# Nanobody variants against a DUF3887 domain-containing protein

The target was a DUF3887 domain-containing protein from Alphaproteobacteria.

Target sequence: MENNFGKLGANQIEALQKAQPIVDAILKAQDDGDYDTFCSYFEGALKQNITKDDFHKNQQNIENSMGKVIKTHFVTSLKRAGLVGLVYKCKFSKSDDDFMVTITFNDNSDPLMATGIWIS

Starting nanobody, numbered sequentially rather than by an antibody scheme: EVQLVESGGGLVQPGGSLRLSCAASGFTFDSIYPIGWVRRAPGKGEELVARIFPYSGSTSYADSVKGRFTISADISKNTAYLQMNSLRVEDTAVYYCARMLLGWTPEGDIVNYWGQGTLVTVSS

Folding the sequences together gives this model.
Amino acid sequence: MENNFGKLGANQIEALQKAQPIVDAILKAQDDGDYDTFCSYFEGALKQNITKDDFHKNQQNIENSMGKVIKTHFVTSLKRAGLVGLVYKCKFSKSDDDFMVTITFNDNSDPLMATGIWIS
Amino acid sequence: EVQLVESGGGLVQPGGSLRLSCAASGFTFDSIYPIGWVRRAPGKGEELVARIFPYSGSTSYADSVKGRFTISADISKNTAYLQMNSLRVEDTAVYYCARMLLGWTPEGDIVNYWGQGTLVTVSS
Repeated sequence: MENNFGKLGANQIEALQKAQPIVDAILKAQDDGDYDTFCSYFEGALKQNITKDDFHKNQQNIENSMGKVIKTHFVTSLKRAGLVGLVYKCKFSKSDDDFMVTITFNDNSDPLMATGIWIS
Repeated sequence: EVQLVESGGGLVQPGGSLRLSCAASGFTFDSIYPIGWVRRAPGKGEELVARIFPYSGSTSYADSVKGRFTISADISKNTAYLQMNSLRVEDTAVYYCARMLLGWTPEGDIVNYWGQGTLVTVSS
């Protein structure tokens, strides 16, 4: 049997169990405008591309237009070469719309490190 | 259907000015999506030259154009603009209007939809 999630585990359940606390912490740091905590979960190359100025501009745009995250619901996982994506349906406090949040992880890092996050 | 249509490109001498326009349909600029201008010079990769966040009105610029280019949006006309002043030969490129996603990826900025591009040639 192949271990399709690398260090996140053999299957989706294991991957989610390992990643969910990190996902929750990243989303909270985004909501709180906590740049240092937010960046602590990303691996170094991407971390250096996330500038404090851009982080705060994104946070202000999200809070003004959508508000803060009030619900997250796991939808699915995605496998890519070297990466695992986790896809969530999210509700924000100022919008009736559903938003998709995708967070990607390096499947071979210890500690587990995120490699990307975006809202669709 | 989301569409972005650029106009305003052309031939201009160094030191001159141009104003590019990007007319959008299928969505409104008061949405969560940042709007950007990306350029491709011959034989070179893509450069995000300017971005505007419609809701906050915040802007950002590449160092190569800072102080010379200004991005703006007119929500009532669903149109974004790039005012390009003090143009240089190295600004020669095809300029694309782009609707972008919020966030960061391993591969850089995510362009959700591209316009067709408009050619800007700066030469004497």

All structures and changes in binding described here were predicted by computation, not seen in experiments.

## 1. Leucine at 106

The first trial put leucine in place of Pro106, a CDR3 residue resting against the target's Leu83 and Thr115. The variant was expected to be a far weaker binder than the starting design, which remained the parent. It could not be placed reliably on the target, leaving no contacts to explain the loss.

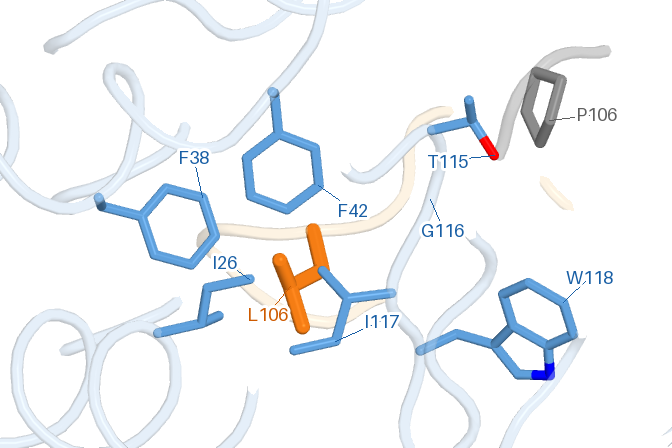
Leucine (orange) in place of Pro106 (gray), overlaid on the parent's pose, with target residues including Phe38, Thr115 and Trp118 in blue. The close-ups each come from a single predicted structure, whose polar contacts are dashed; a bond that most other predictions lack is treated as absent in the text.

## 2. Aspartate at 58

In CDR2, aspartate went in place of Ser58, which only grazed the target's Lys57. This design was expected to be a stronger binder and became the parent. Asp58 made no persistent contact, although its negative charge may have complemented the nearby lysine.

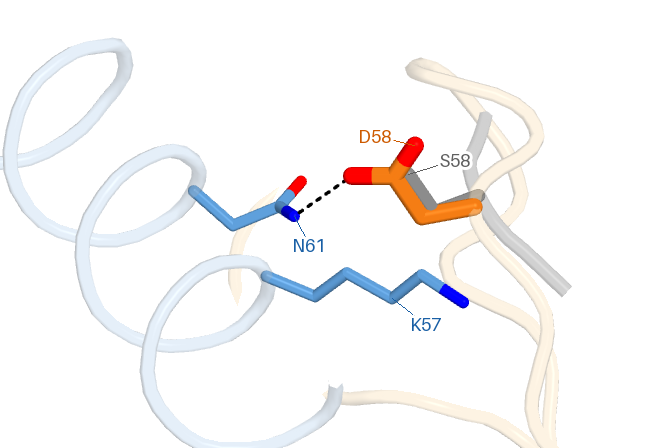
Aspartate in place of Ser58, beside target Lys57 and Asn61.

## 3. Tyrosine at 51

Tyrosine was tried in place of Arg51, a CDR2 residue that formed a salt bridge with target Asp54 and a hydrogen bond to target Asn58. A weaker binder was expected, so arginine stayed. Tyr51 hydrogen-bonded only to Asp54, and the binder's Ser56 lost its hydrogen bond to target Asn61. A neutral hydroxyl probably could not make up for the charge pair.

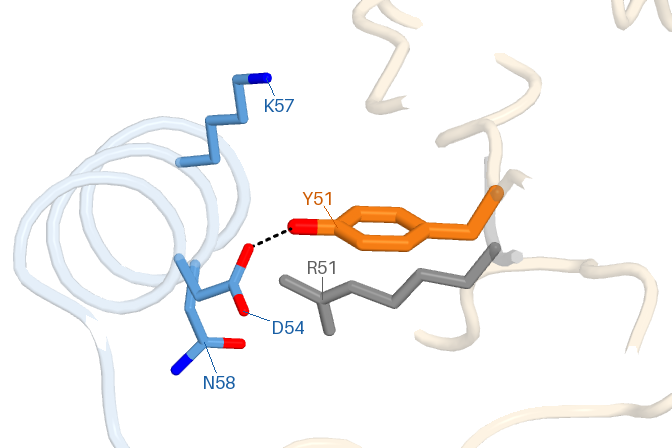
Tyrosine in place of Arg51, with target Asp54, Lys57 and Asn58.

## 4. Arginine at 58

This edit put arginine in place of the binder's Asp58, which had no lasting target contact. The result was expected to be a much weaker binder and was dropped. No dependable binding arrangement emerged. Repulsion from target Lys57 would fit the order at this position: negative ahead of neutral, and positive last.

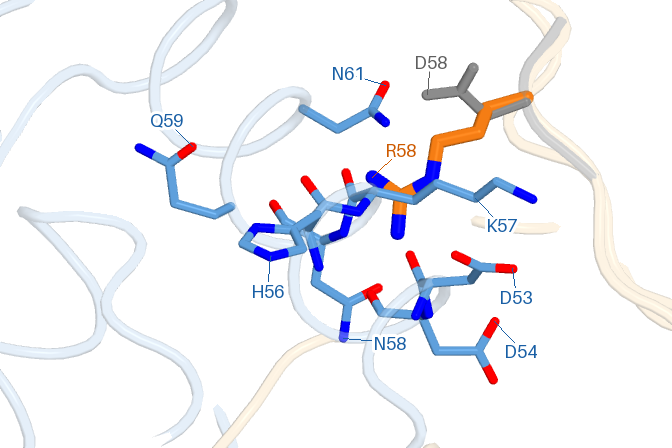
Arginine in place of Asp58, overlaid on the parent's pose near target Asp54, Lys57 and Asn61.

## 5. Serine at 102

The binder's Leu102 lay against target Asn58 and Ile62 and shared a backbone hydrogen bond with Ile119. With serine in place of Leu102, the nanobody was expected to be a far weaker binder, and the parent stood.

Ser102 kept the backbone bond and hydrogen-bonded to Asn58, but no longer covered Ile62. The binder's Ile32 gained a backbone hydrogen bond to target Asn61, while its Ser56 lost a bond to that residue and its Glu107 lost a salt bridge with target Arg80. The new polar contacts apparently could not offset these losses and the missing nonpolar packing.

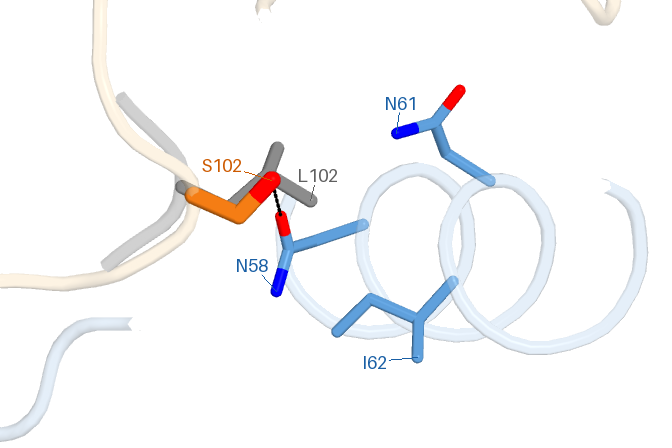
Serine in place of Leu102, with target Asn58, Asn61 and Ile62.

## 6. Threonine at 110

Threonine went in place of Ile110, a CDR3 residue without consistent target contact. Predicted binding was about the same, and the parent was retained. Thr110 also stayed clear of the target, which may explain the tolerance, although hydrogen bonds from binder Ser56 to target Asn61 and from the binder's Thr59 backbone to target Lys57 disappeared.

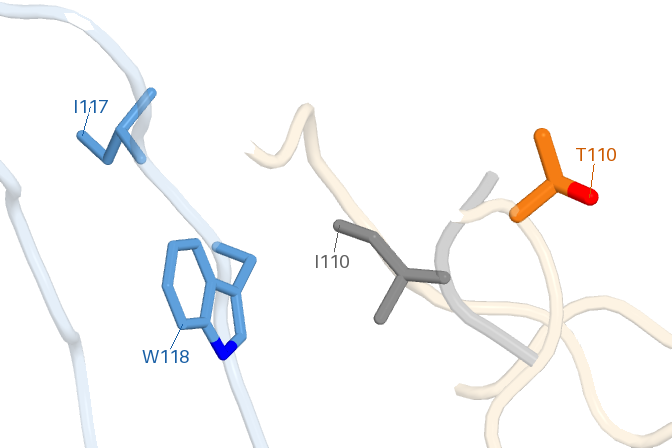
Threonine in place of Ile110, with target Ile117 and Trp118.

## 7. Glycine at 104

The binder's Trp104 sat among target Phe38, Leu46, Ile50 and Phe55, its backbone hydrogen-bonded to that of Ile117. Glycine in place of Trp104 was expected to give a much weaker binder and was not kept. The variant had no trustworthy pose. Removing the indole ring presumably emptied a hydrophobic pocket and loosened the loop.

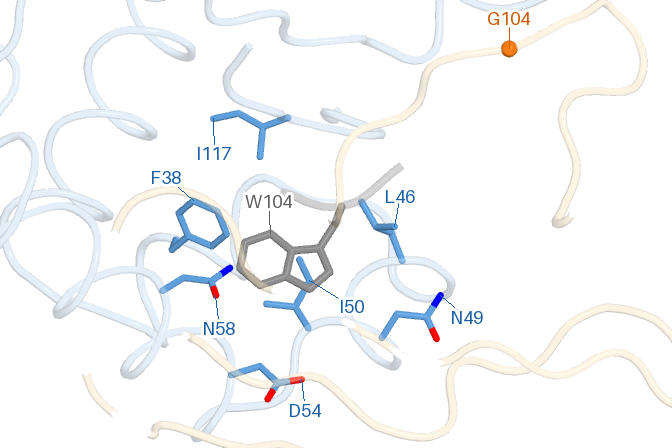
Glycine in place of Trp104, overlaid on the parent's pose among target Phe38, Leu46, Ile50 and Ile117.

## 8. Serine at 105

Next came serine in place of the binder's Thr105, which leaned on target Trp118. Expected to be a stronger binder, this variant became the parent. Ser105 still touched Trp118, and the binder's Leu101 gained contact with target Ser120. Shedding a methyl group may have let the loop settle closer to the target's strand.

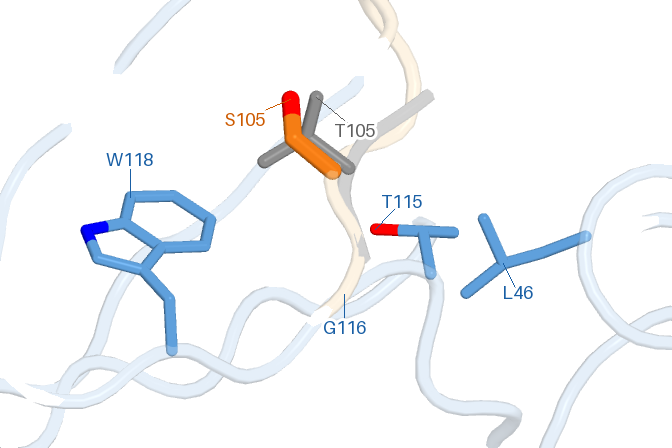
Serine in place of Thr105, with target Leu46, Thr115 and Trp118.

## 9. Tryptophan at 105

Tryptophan was then tried in place of Ser105, which touched target Trp118. The expectation was a far weaker binder, so serine remained. Trp105 reached the target's Thr104 as well as Trp118. The added contact did not explain the decline, but so bulky a ring may have disturbed the loop's fit.

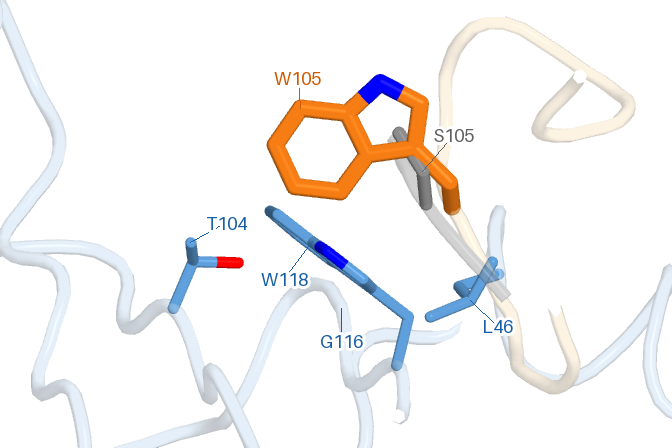
Tryptophan in place of Ser105, with target Leu46, Thr104 and Trp118.

## 10. Leucine at 53

In CDR2, Phe53 lay against target Asn58 and Asn61. Leucine in place of Phe53 was expected to make a weaker binder and was set aside. Leu53 touched only Asn61. The binder's Arg51 also lost its links to target Asp54 and Asn58, and its Asp58 lost a hydrogen bond to Asn61, suggesting that the phenyl ring helped position its polar neighbors.

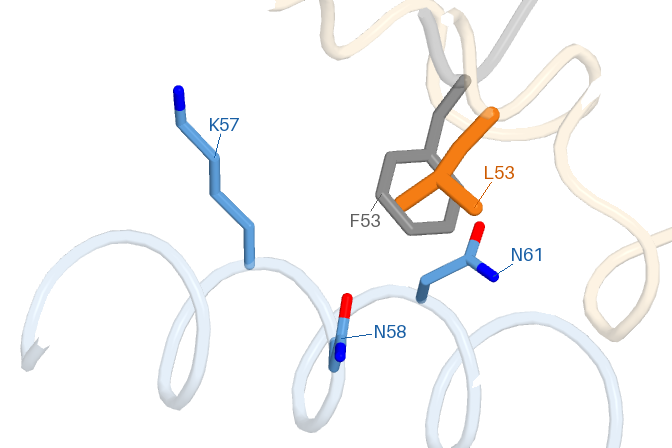
Leucine in place of Phe53, with target Lys57, Asn58 and Asn61.

## 11. Aspartate at 103

This trial put aspartate in place of the binder's Gly103, which lightly brushed target Asn58, Ile117 and Trp118. The variant was expected to be a much weaker binder, and glycine stayed. Its position on the target was uncertain. There was probably little room for a charged side chain between the anchored Leu102 and Trp104.

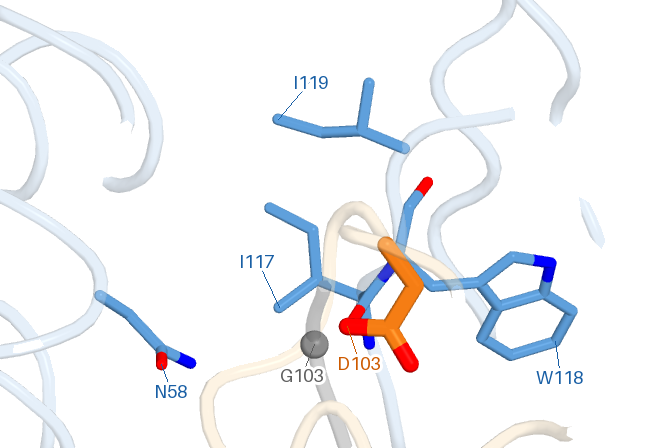
Aspartate in place of Gly103, overlaid on the parent's pose near target Asn58, Ile117, Trp118 and Ile119.

## 12. Leucine at 106 in a different parent

Leucine again went in place of Pro106, which now touched only Thr115 on the target. This time a stronger binder was expected, and the edit was carried forward. Leu106 nestled against target Glu43, Ala45, Leu46 and Thr115 and made a backbone hydrogen bond with Thr115. The binder's Tyr33 also gained contact with target Ser120.

Leucine offers longer reach and a backbone NH that proline lacks, but these had not sufficed in trial 1. The parent had since acquired Asp58 and Ser105. The adjacent serine may have let the loop accommodate leucine, though no variant separated the two influences.

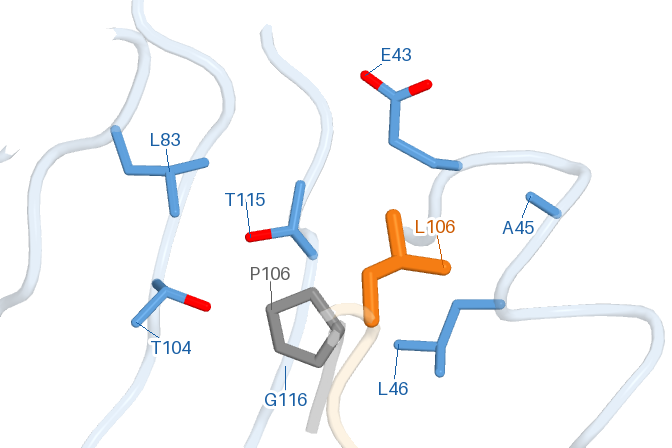
Leucine in place of Pro106, with target Glu43, Ala45, Leu46 and Thr115.

## 13. Tyrosine at 53

Tyrosine was tried in place of the binder's Phe53, still resting on target Asn58 and Asn61. It was expected to yield a far weaker binder and was not adopted. Tyr53 touched Asn61 and hydrogen-bonded to Asn58, while the binder's Arg51 and Ser60 lost hydrogen bonds to target Asn58 and Asp54, respectively. The extra hydroxyl may have competed with an existing polar network.

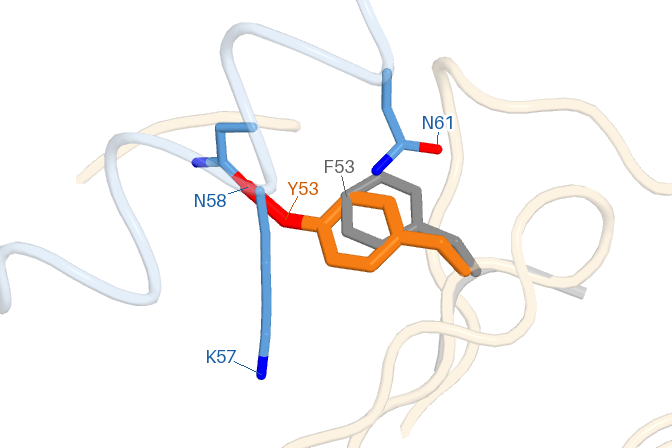
Tyrosine in place of Phe53, with target Lys57, Asn58 and Asn61.

## 14. Proline at 110

In this parent, the binder's Ile110 touched target Trp118. With proline in place of Ile110, the design was expected to be a stronger binder and took over as parent. Pro110 kept that contact, and the binder's Leu101 now reached Trp118 too. Proline's restricted backbone may have steadied a suitable CDR3 shape.

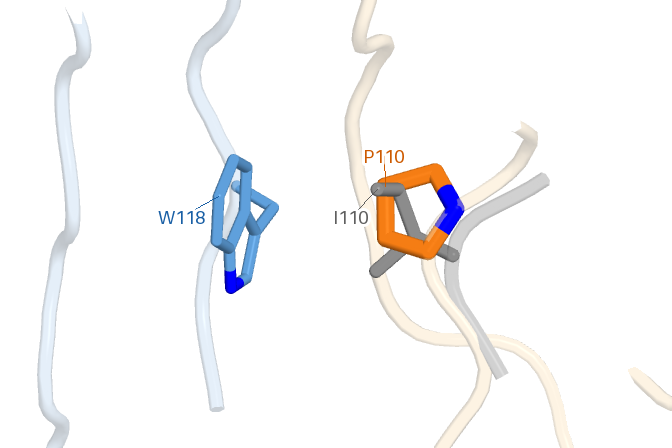
Proline in place of Ile110, beside target Trp118.

## 15. Glutamine at 102

Glutamine went in place of the binder's Leu102, which met target Ile62 and paired with the backbone of Ile119. The variant was expected to be a weaker binder, so leucine was retained. Gln102 preserved both interactions, so contacts alone did not explain the result. As with serine, a polar side chain probably suited Ile62 less well.

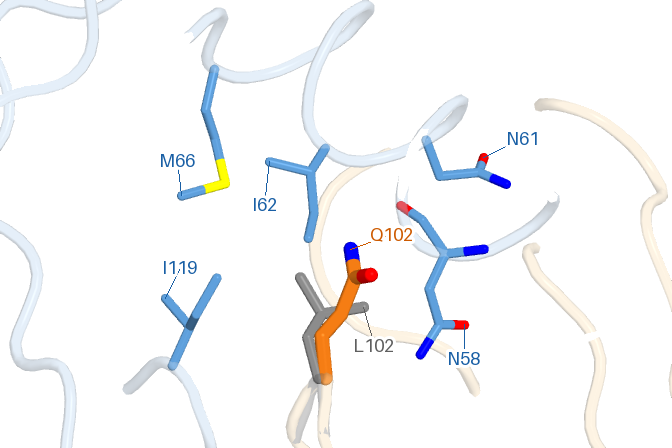
Glutamine in place of Leu102, with target Ile62, Met66 and Ile119.

## 16. Leucine at 100

Leucine was tried in place of Met100, a CDR3 residue with no sustained target contact. Expected binding was essentially unchanged, and methionine stayed. Leu100 did not engage the target either, consistent with a conservative exchange outside the interface.

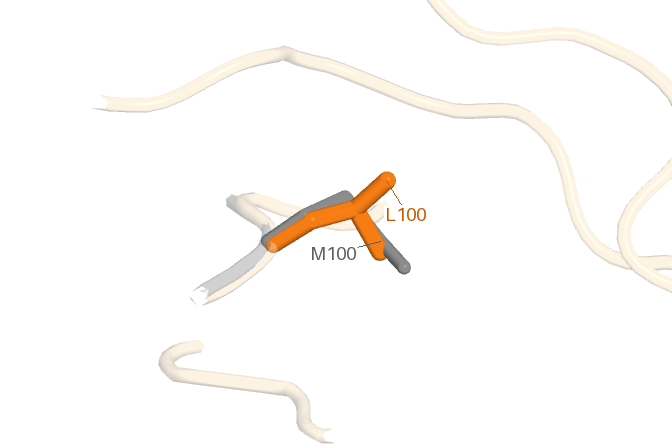
Leucine in place of Met100, with no target residue near enough to draw.

## The best design

The best design came from trial 14 and carried Asp58, Ser105, Leu106 and Pro110. It was expected to be a far stronger binder than the starting nanobody, and its interface was modelled with confidence.

Final sequence: EVQLVESGGGLVQPGGSLRLSCAASGFTFDSIYPIGWVRRAPGKGEELVARIFPYSGDTSYADSVKGRFTISADISKNTAYLQMNSLRVEDTAVYYCARMLLGWSLEGDPVNYWGQGTLVTVSS

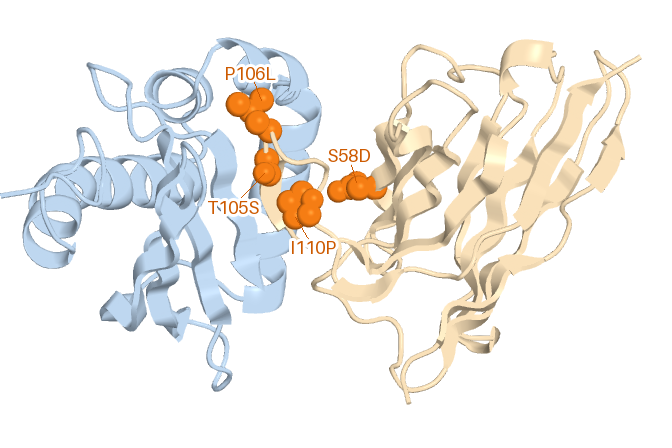
The final complex, with the target pale blue, the binder pale orange and side chains that differ from the start as orange spheres.

## What this target wants from a binder

The predictions favored a CDR3 whose backbone paired with the target's strand, joining binder positions 102, 104 and 106 to target Ile119, Ile117 and Thr115. Tryptophan at 104 filled the hydrophobic pocket, and nonpolar leucine at 102 covered target Ile62. Small residues suited the intervening positions, glycine at 103 and serine at 105, while proline was preferred at 110, beside target Trp118. Leucine at 106 was favored only in the parent that already held Asp58 and Ser105.

In CDR2, the predictions favored side chains complementing the target's polar helix: arginine at 51, phenylalanine at 53 and an acidic residue at 58, near target Lys57. They argued against positive charge at 58, tyrosine at 51 or 53, leucine at 53, polar residues at 102, aspartate at 103, loss of the ring at 104 and bulk at 105.